# Side-chain replacements in a minibinder for a bacterial N-acetyltransferase domain

The target was a bacterial N-acetyltransferase domain-containing protein.

Target sequence: MLETPRLILRQWQLTDQQAFIAMGQDPDVMHYFPKCLSKEESLKFIEAVTEIIQRQGWGFWAVELKTTGQFIGFVGLHEQATQFDFSPCVEIGWRLTKSFWRQGYATEAAQAALDYAFHTLQLEKVVSFTAVANHPSEAVMQKLGMNKVGEFNHPKLPAQHHLERHVLYELKKPSA

Starting binder: MEGLTFDEGLRLLPELYAEYKRRRAEARRGPRSEEEEREDRELDERQQAVINFLNEELGKYSFYNRQ

Computed backbone of the complex, before any changes:
């Protein structure tokens, strides 16, 4: 569990499922992803991230707003062992429900995840990437102090797919 | 993870973790033989392989980074 001024990053729980299913079916939330998710796909996502966190203690954490106890999405770290030319690496990522966008929540939670990556996991760097058109998420990478290091074509998308081209950012462990 | 489906990986990881916990409890009770240490390493490697597989499969169900 990680804590910020407004947020708790925690293990997933049963009450998160309905909101996460709704996020995966929302075309605005999923705009920069190849497709929306079915209910079954969303539940499998939750089961996988739940088991990964249970085994290793970190991953894509559920994000809860302290004042209401409401689930607002996920933020966390994801191991990318072999998929990319820049693998192995650890990726930071986020997806919030639409009503919680543009309030600094993604940046706040992601900063806590980065601190965990560098101080608890002792990682030398963390990466983040998104489709080139996803300017709002690229802005979060910039607010986190990450540096753009290139572009690449996502290997899971077919050539000429409109989301194929991604920007790649990284943040190296701060000098201590 | 030759031939592993996503559903099989989801079922396998908790089982491997339960076995991992049992072996950690055994290790606290006394020294491990060379064979037991080898088996412990193989279990750790298999757990990590399933985690890597599940992480890769998660990419099929979503791409991340929506503020």
């Amino acid at each position: 569990m990680l804590e910020t001024p407004r947020l708790i990053l925690r293990q997933w729980q049963l009450t998160d499922q309905q909101a996460f299913i709704a996020m995966g079916q929302d075309p605005d939330v999923m705009h920069y992803f190849p497709k929306c998710l079915s209910k079954e796909e969303s539940l499998k996502f939750i089961e996988a991230v739940t088991e990964i966190i249970q085994r290793q203690g970190w991953g894509f954490w559920a994000v809860e707003l302290k004042t209401t106890g409401q689930f607002i999405g996920f933020v966390g770290l994801h191991e990318q062992a072999t998929q990319f030319d820049f693998s192995p690496c650890v990726e930071i990522g986020w997806r919030l429900t639409k009503s919680f966008w543009r309030q600094g929540y993604a940046t706040e939670a992601a900063q806590a995840a980065l601190d965990y990556a560098f101080h608890t996991l002792q990682l030398e760097k963390v990466v983040s990437f998104t489709a080139v058109a996803n300017h709002p998420s690229e802005a979060v990478m910039q607010k986190l102090g990450m540096n753009k290091v290139g572009e690449f074509n996502h290997p899971k998308l077919p050539a000429q797919h409109h989301l194929e081209r991604h920007v790649l950012y990284e943040l190296k462990k701060p000098s201590a | 993870m030759e031939g592993l489906t996503f559903d099989e990986g989801l079922r396998l990881l908790p089982e491997l973790y339960a076995e991992y916990k049992r072996r950690r409890a055994e290790a606290r009770r006394g020294p491990r033989s060379e064979e037991e240490e080898r088996e412990d390493r193989e279990l750790d490697e298999r757990q990590q392989a399933v985690i890597n597989f599940l992480n890769e499969e998660l990419g099929k169900y979503s791409f991340y980074n929506r503020q």

Every structure and effect described here came from computation rather than measurement.

1. Asp7Glu, in the binder's first helix, left predicted affinity about level with the starting design, which remained the reference (the best design so far). Both acids formed a salt bridge with target Lys44, although the longer glutamate also lay near the like charge of target Glu40.

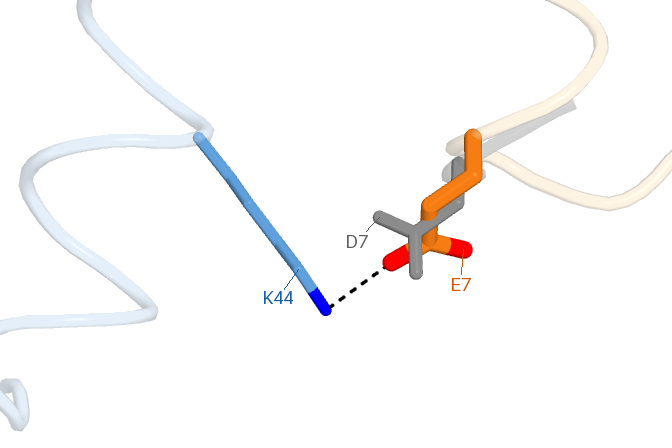
Asp7Glu beside target Lys44, with the old side chain gray, the new one orange and the target residue blue. Only one of the repeated predictions is pictured each time, with dashes for its possible hydrogen bonds; the text counts only contacts that most of the models share.

2. With Asn55Thr, in the second helix, predicted affinity decreased sharply. The asparagine had rested against target His78 and hydrogen-bonded to it, whereas the mutant could not be placed reliably. Shorter, branched threonine probably could not reproduce that fit.

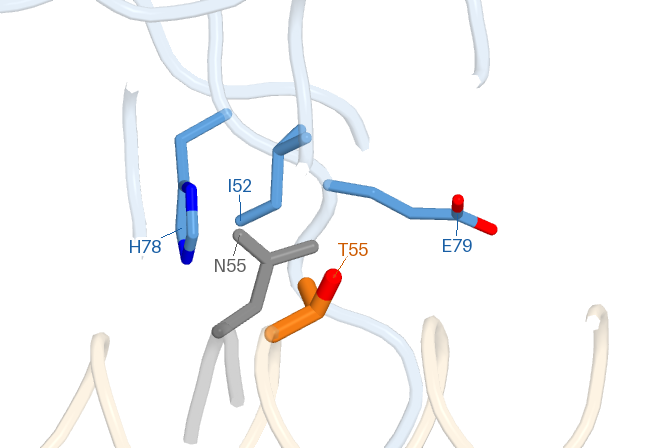
Asn55Thr with target Ile52, His78 and Glu79.

3. Leu54His, next door, caused a large decrease in predicted affinity. The leucine had only grazed target Ile52, yet the mutant had no dependable binding position. A polar ring may have been a poor neighbour for that hydrophobic residue.

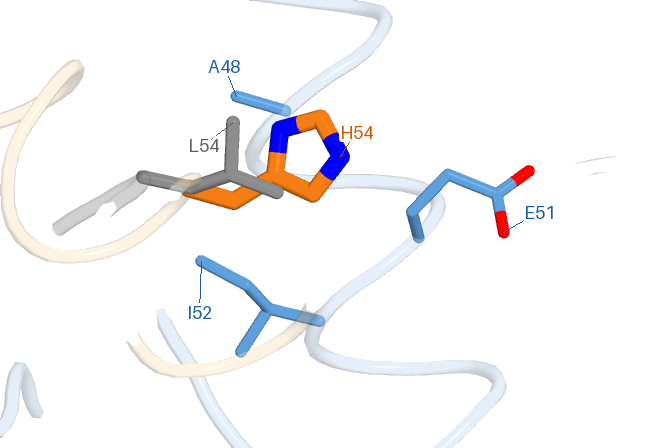
Leu54His near target Ala48, Glu51 and Ile52.

4. Together, Leu58Arg and Arg66Glu greatly decreased predicted affinity and left the complex uncertain. Leu58 had covered target Phe45, Ala48 and Val49, while Arg66, in the binder's tail loop, had lain against target Tyr32 and Trp101. Burying a charge or losing those aromatic contacts could each have been responsible.

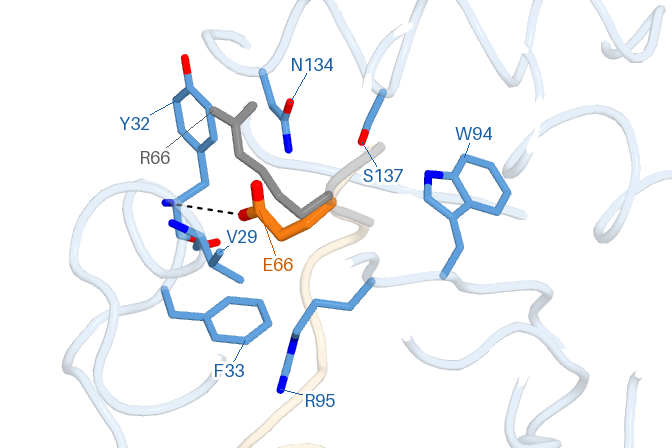
Arg66Glu among target residues including Val29, Tyr32, Trp94 and Ser137.

5. Predicted affinity decreased with Asp44Ala and Ile51Thr, both in the second helix. Position 44 stayed marginal, while Thr51 met target Ile52 and hydrogen-bonded to target Arg55. Binder Gln48 also gained a bond to that arginine, but binder Tyr17 lost its packing there and Gln47 its bond, perhaps an unfavorable exchange.

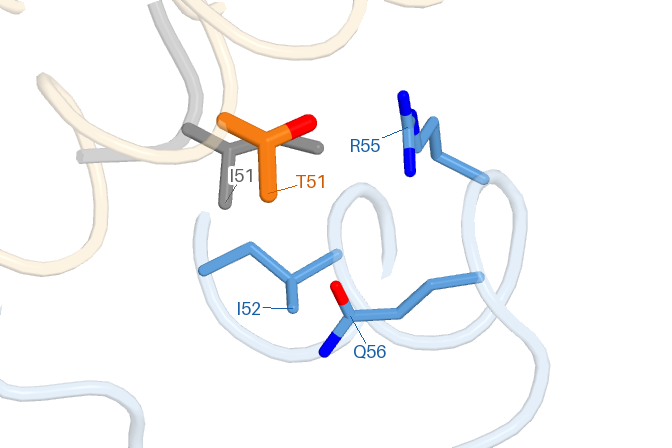
Ile51Thr with target Ile52, Arg55 and Gln56.

6. The mutant carrying Leu10Phe and Tyr64Gln showed a steep decrease in predicted affinity and no trustworthy placement. Leu10 had sat against target Lys44, Glu47 and Ala48, and Tyr64 against target Phe60, Phe74 and Glu91. Removing the tail's ring from aromatic surroundings was a plausible cause, as was crowding at position 10.

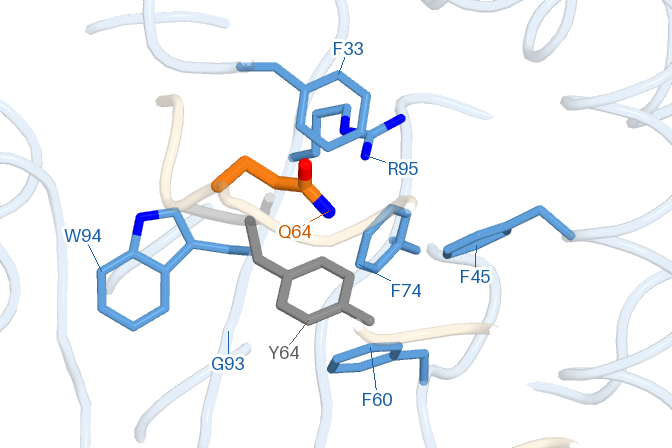
Tyr64Gln among target residues including Phe45, Phe60 and Phe74.

7. Pairing Tyr20Trp with Ser62Tyr increased predicted affinity, and this mutant became the reference. In the first helix, Tyr20 had lacked a steady partner, but the larger tryptophan reached target Arg55, and aromatic faces generally suit arginine. In the tail, Tyr62 gave up serine's contact with target Phe45 and hydrogen bond to target Arg95. Binder Leu13 and Ile51 also settled against target Ile52. Neither replacement could be credited alone.

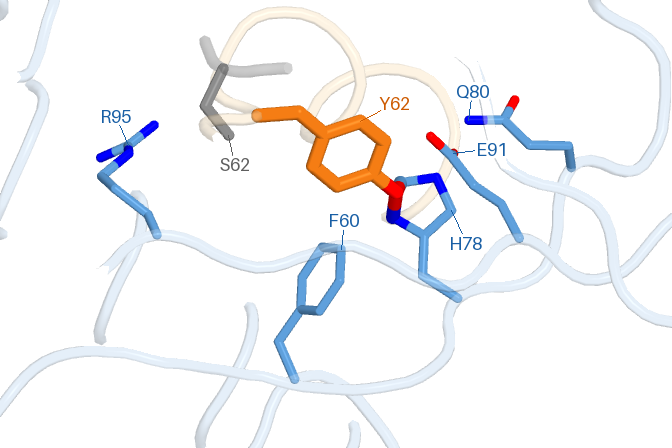
Ser62Tyr near target Phe60, His78 and Arg95, with the old binder overlaid on the new pose.

8. Phe63Met made little difference to predicted affinity and was not kept. This tail phenylalanine had leaned on target Arg95, while methionine lay against target Pro34, His154 and Leu157, apparently an even trade.

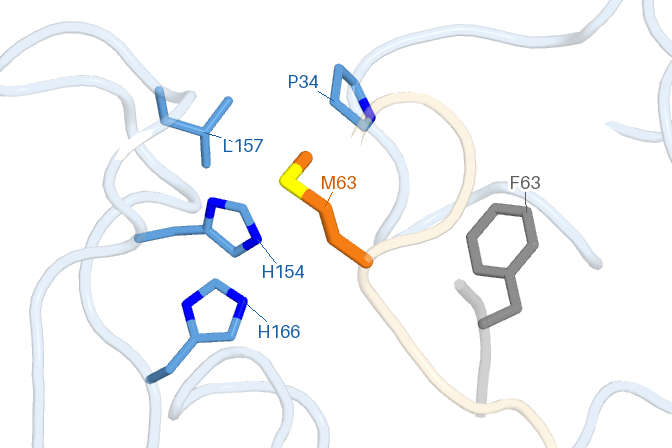
Phe63Met with target Pro34, His154, Leu157 and His166, the old binder overlaid on the new pose.

9. A large decrease in predicted affinity followed Trp20His and Ile51Leu. Both positions stopped packing against target Arg55, and binder Gln47 lost its hydrogen bond to it, although Leu51 still met target Ile52. A looser hold on the arginine was the likely cause.

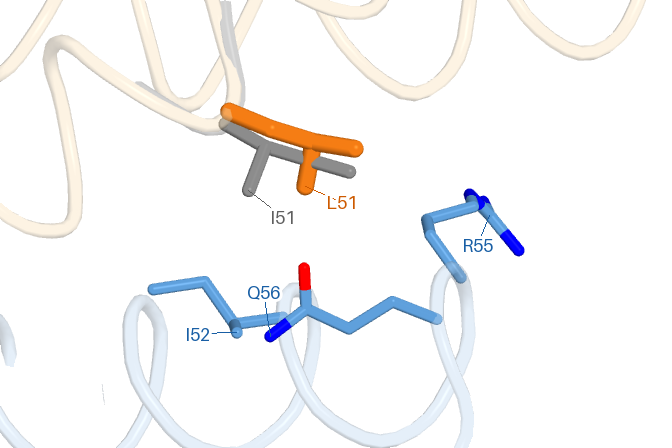
Ile51Leu beside target Ile52, Arg55 and Gln56.

10. Asp44Met with Tyr61Asn decreased predicted affinity. In the reference, Asp44 formed a salt bridge with target Arg55, which neutral methionine could not do. Position 61 only brushed target Leu37 either way, so the lost charge seemed the likelier explanation, though it was not tested separately.

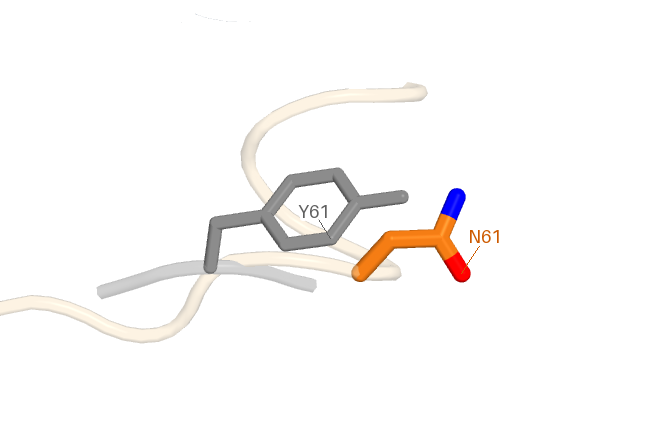
Tyr61Asn, with the old binder overlaid on the new pose and no target residue near enough to draw.

11. Predicted affinity decreased heavily with Lys60Ile, late in the second helix. The lysine had rested against target Lys156, and the mutant yielded no reliable complex. That contact alone did not explain so large an effect.

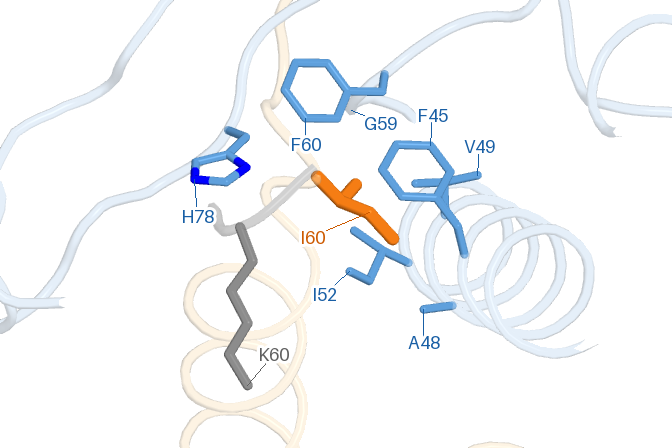
Lys60Ile overlaid on the earlier design's pose, with target residues including Phe45, Phe60 and His78.

12. Combining Phe6Glu and Asp44Glu brought a sharp decrease in predicted affinity and left the binder's placement unresolved. Phe6 had covered target Lys44 and Ala48, where a carboxylate would offer little nonpolar surface. Lengthening Asp44 may also have disturbed its salt bridge with target Arg55.

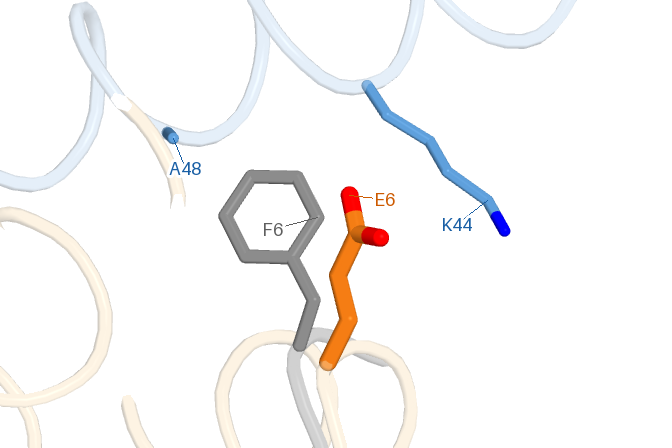
Phe6Glu beside target Lys44 and Ala48.

13. For Gln47Ser plus Leu54Ile, predicted affinity decreased greatly. Serine, probably too short, lost glutamine's hydrogen bond and packing with target Arg55. Ile54 made only glancing contact with target Ala48 and Ile52, but its branching could also have strained the helix.

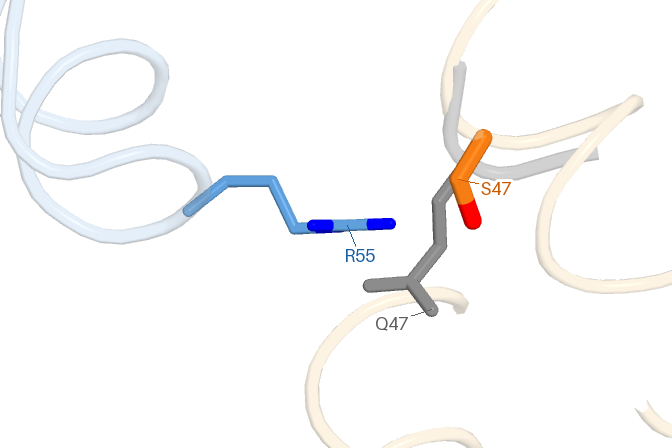
Gln47Ser beside target Arg55.

14. Leu10Ile increased predicted affinity and was carried forward in the new reference. Isoleucine touched the same target residues as leucine: Lys44, Glu47 and Ala48. Elsewhere, binder Asp7, Leu13 and Leu54 gained packing against target Lys44, Arg55 and Ile52, respectively, while binder Ile51 eased off Ile52. The altered shape may have seated the helices better.

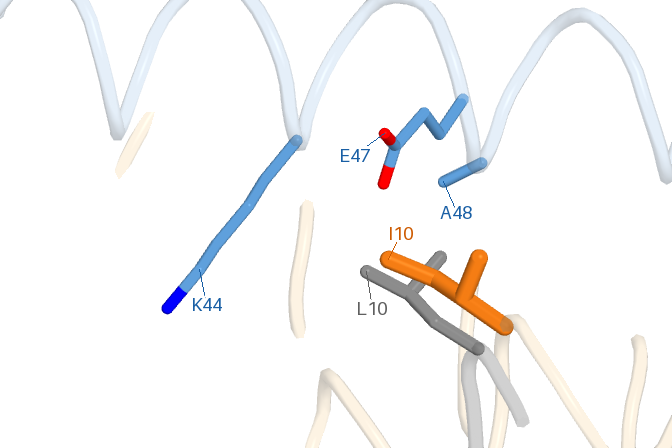
Leu10Ile with target Lys44, Glu47 and Ala48.

15. Predicted affinity held roughly steady with Phe63Pro, so the reference stood. Phe63 had by now nestled among target Phe33, Pro34, His154, Leu157 and His166, whereas proline merely skimmed the surface. The contacts did not explain this tolerance.

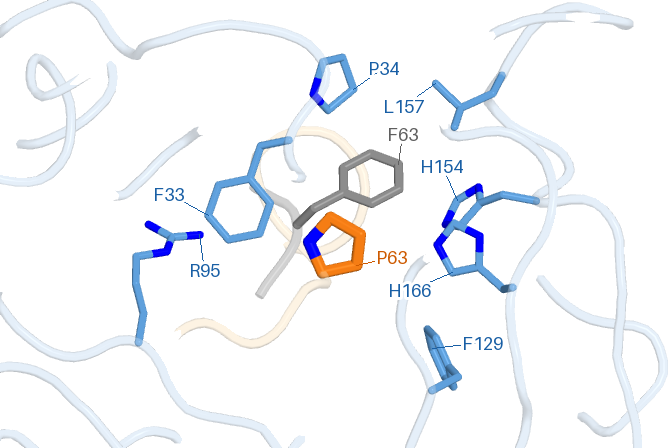
Phe63Pro among target residues including Phe33, Pro34, His154 and Leu157.

16. Glu56Thr left predicted affinity essentially unchanged and was not adopted. A faint contact with target Thr82 gave way to one with target Gln83, suggesting that this second-helix position contributed little.

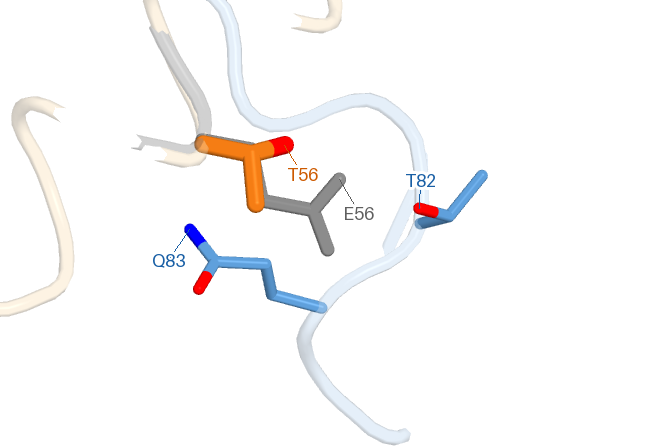
Glu56Thr near target Thr82 and Gln83.

17. Gly59Asp and Gln67Asn together had no clear effect on predicted affinity, and the reference stayed. Asp59 hydrogen-bonded to target His78, Gln80 and Gln83, while Asn67 kept the contacts with target Pro136 and Val140 and added a backbone bond to target Arg102. Repulsion between Asp59 and target Glu91, plus binder Asn55 losing its backbone bond to His78, may have offset these gains.

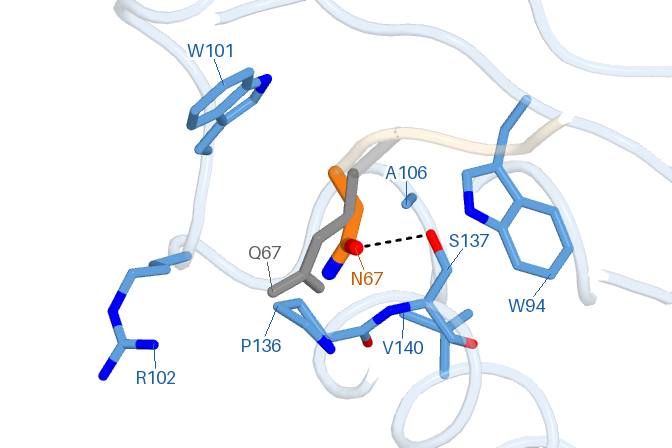
Gln67Asn with target residues including Arg102, Pro136 and Val140.

18. Ile51Met produced a large decrease in predicted affinity. Methionine retained the contact with target Arg55 and added target Ile52 and Gln56. However, binder Asp7 and Ile10 lost their packing against target Lys44, as did binder Leu13 against Ile52, suggesting that the longer side chain displaced the first helix.

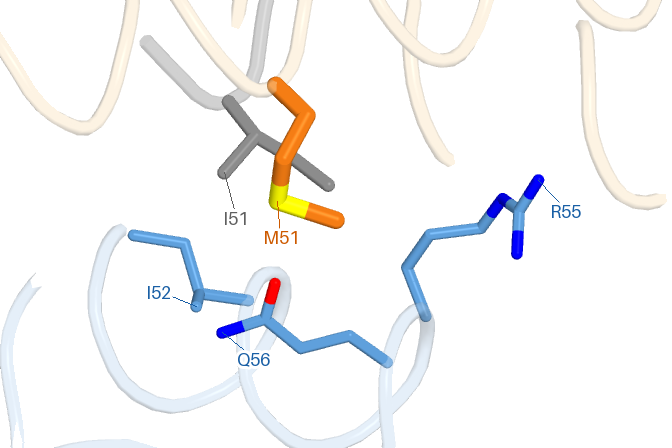
Ile51Met with target Ile52, Arg55 and Gln56.

The best design overall was mutant 14, which carried Leu10Ile, Tyr20Trp and Ser62Tyr. Its predicted affinity was far above that of the start, and its interface was modelled with confidence.

Final binder: MEGLTFDEGIRLLPELYAEWKRRRAEARRGPRSEEEEREDRELDERQQAVINFLNEELGKYYFYNRQ

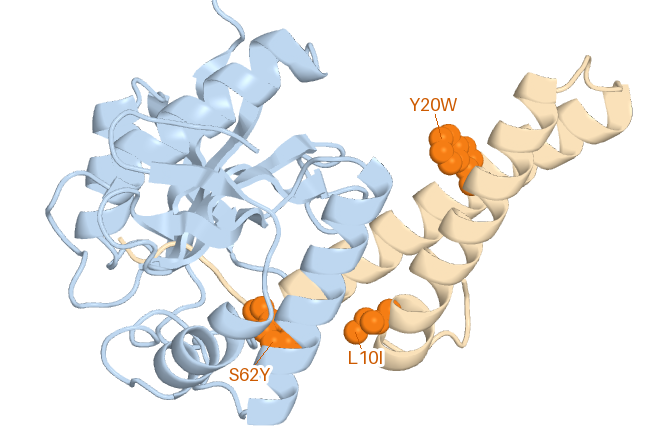
The final complex, with the target pale blue, the binder pale orange and the side chains that differ from the start as orange spheres.

The predictions favor a binder that surrounds target Arg55, using aromatic Tyr17 and Trp20, acidic Asp44, hydrogen-bonding Gln47 and branched Ile51. Along the same target helix, from Lys44 to Ile52, they favor hydrophobic binder residues: Phe6, Ile10, Leu13, Leu54 and Leu58. Shape mattered, since isoleucine outperformed leucine at position 10 and methionine at 51. Binder Asn55, facing target His78, and binder Lys60 were also worth keeping.

In the final tail, Tyr62 lay against target Leu37 and Phe45, Tyr64 met target Phe60 and Phe74, and Asn65 and Arg66 formed backbone bonds with target Trp94, though none of these positions was tested alone. Binder positions 7, 56, 59, 63 and 67 tolerated the replacements tried. The predictions argue against polar or charged groups on the hydrophobic face, a weaker hold on target Arg55, and extra local contacts that cost packing elsewhere.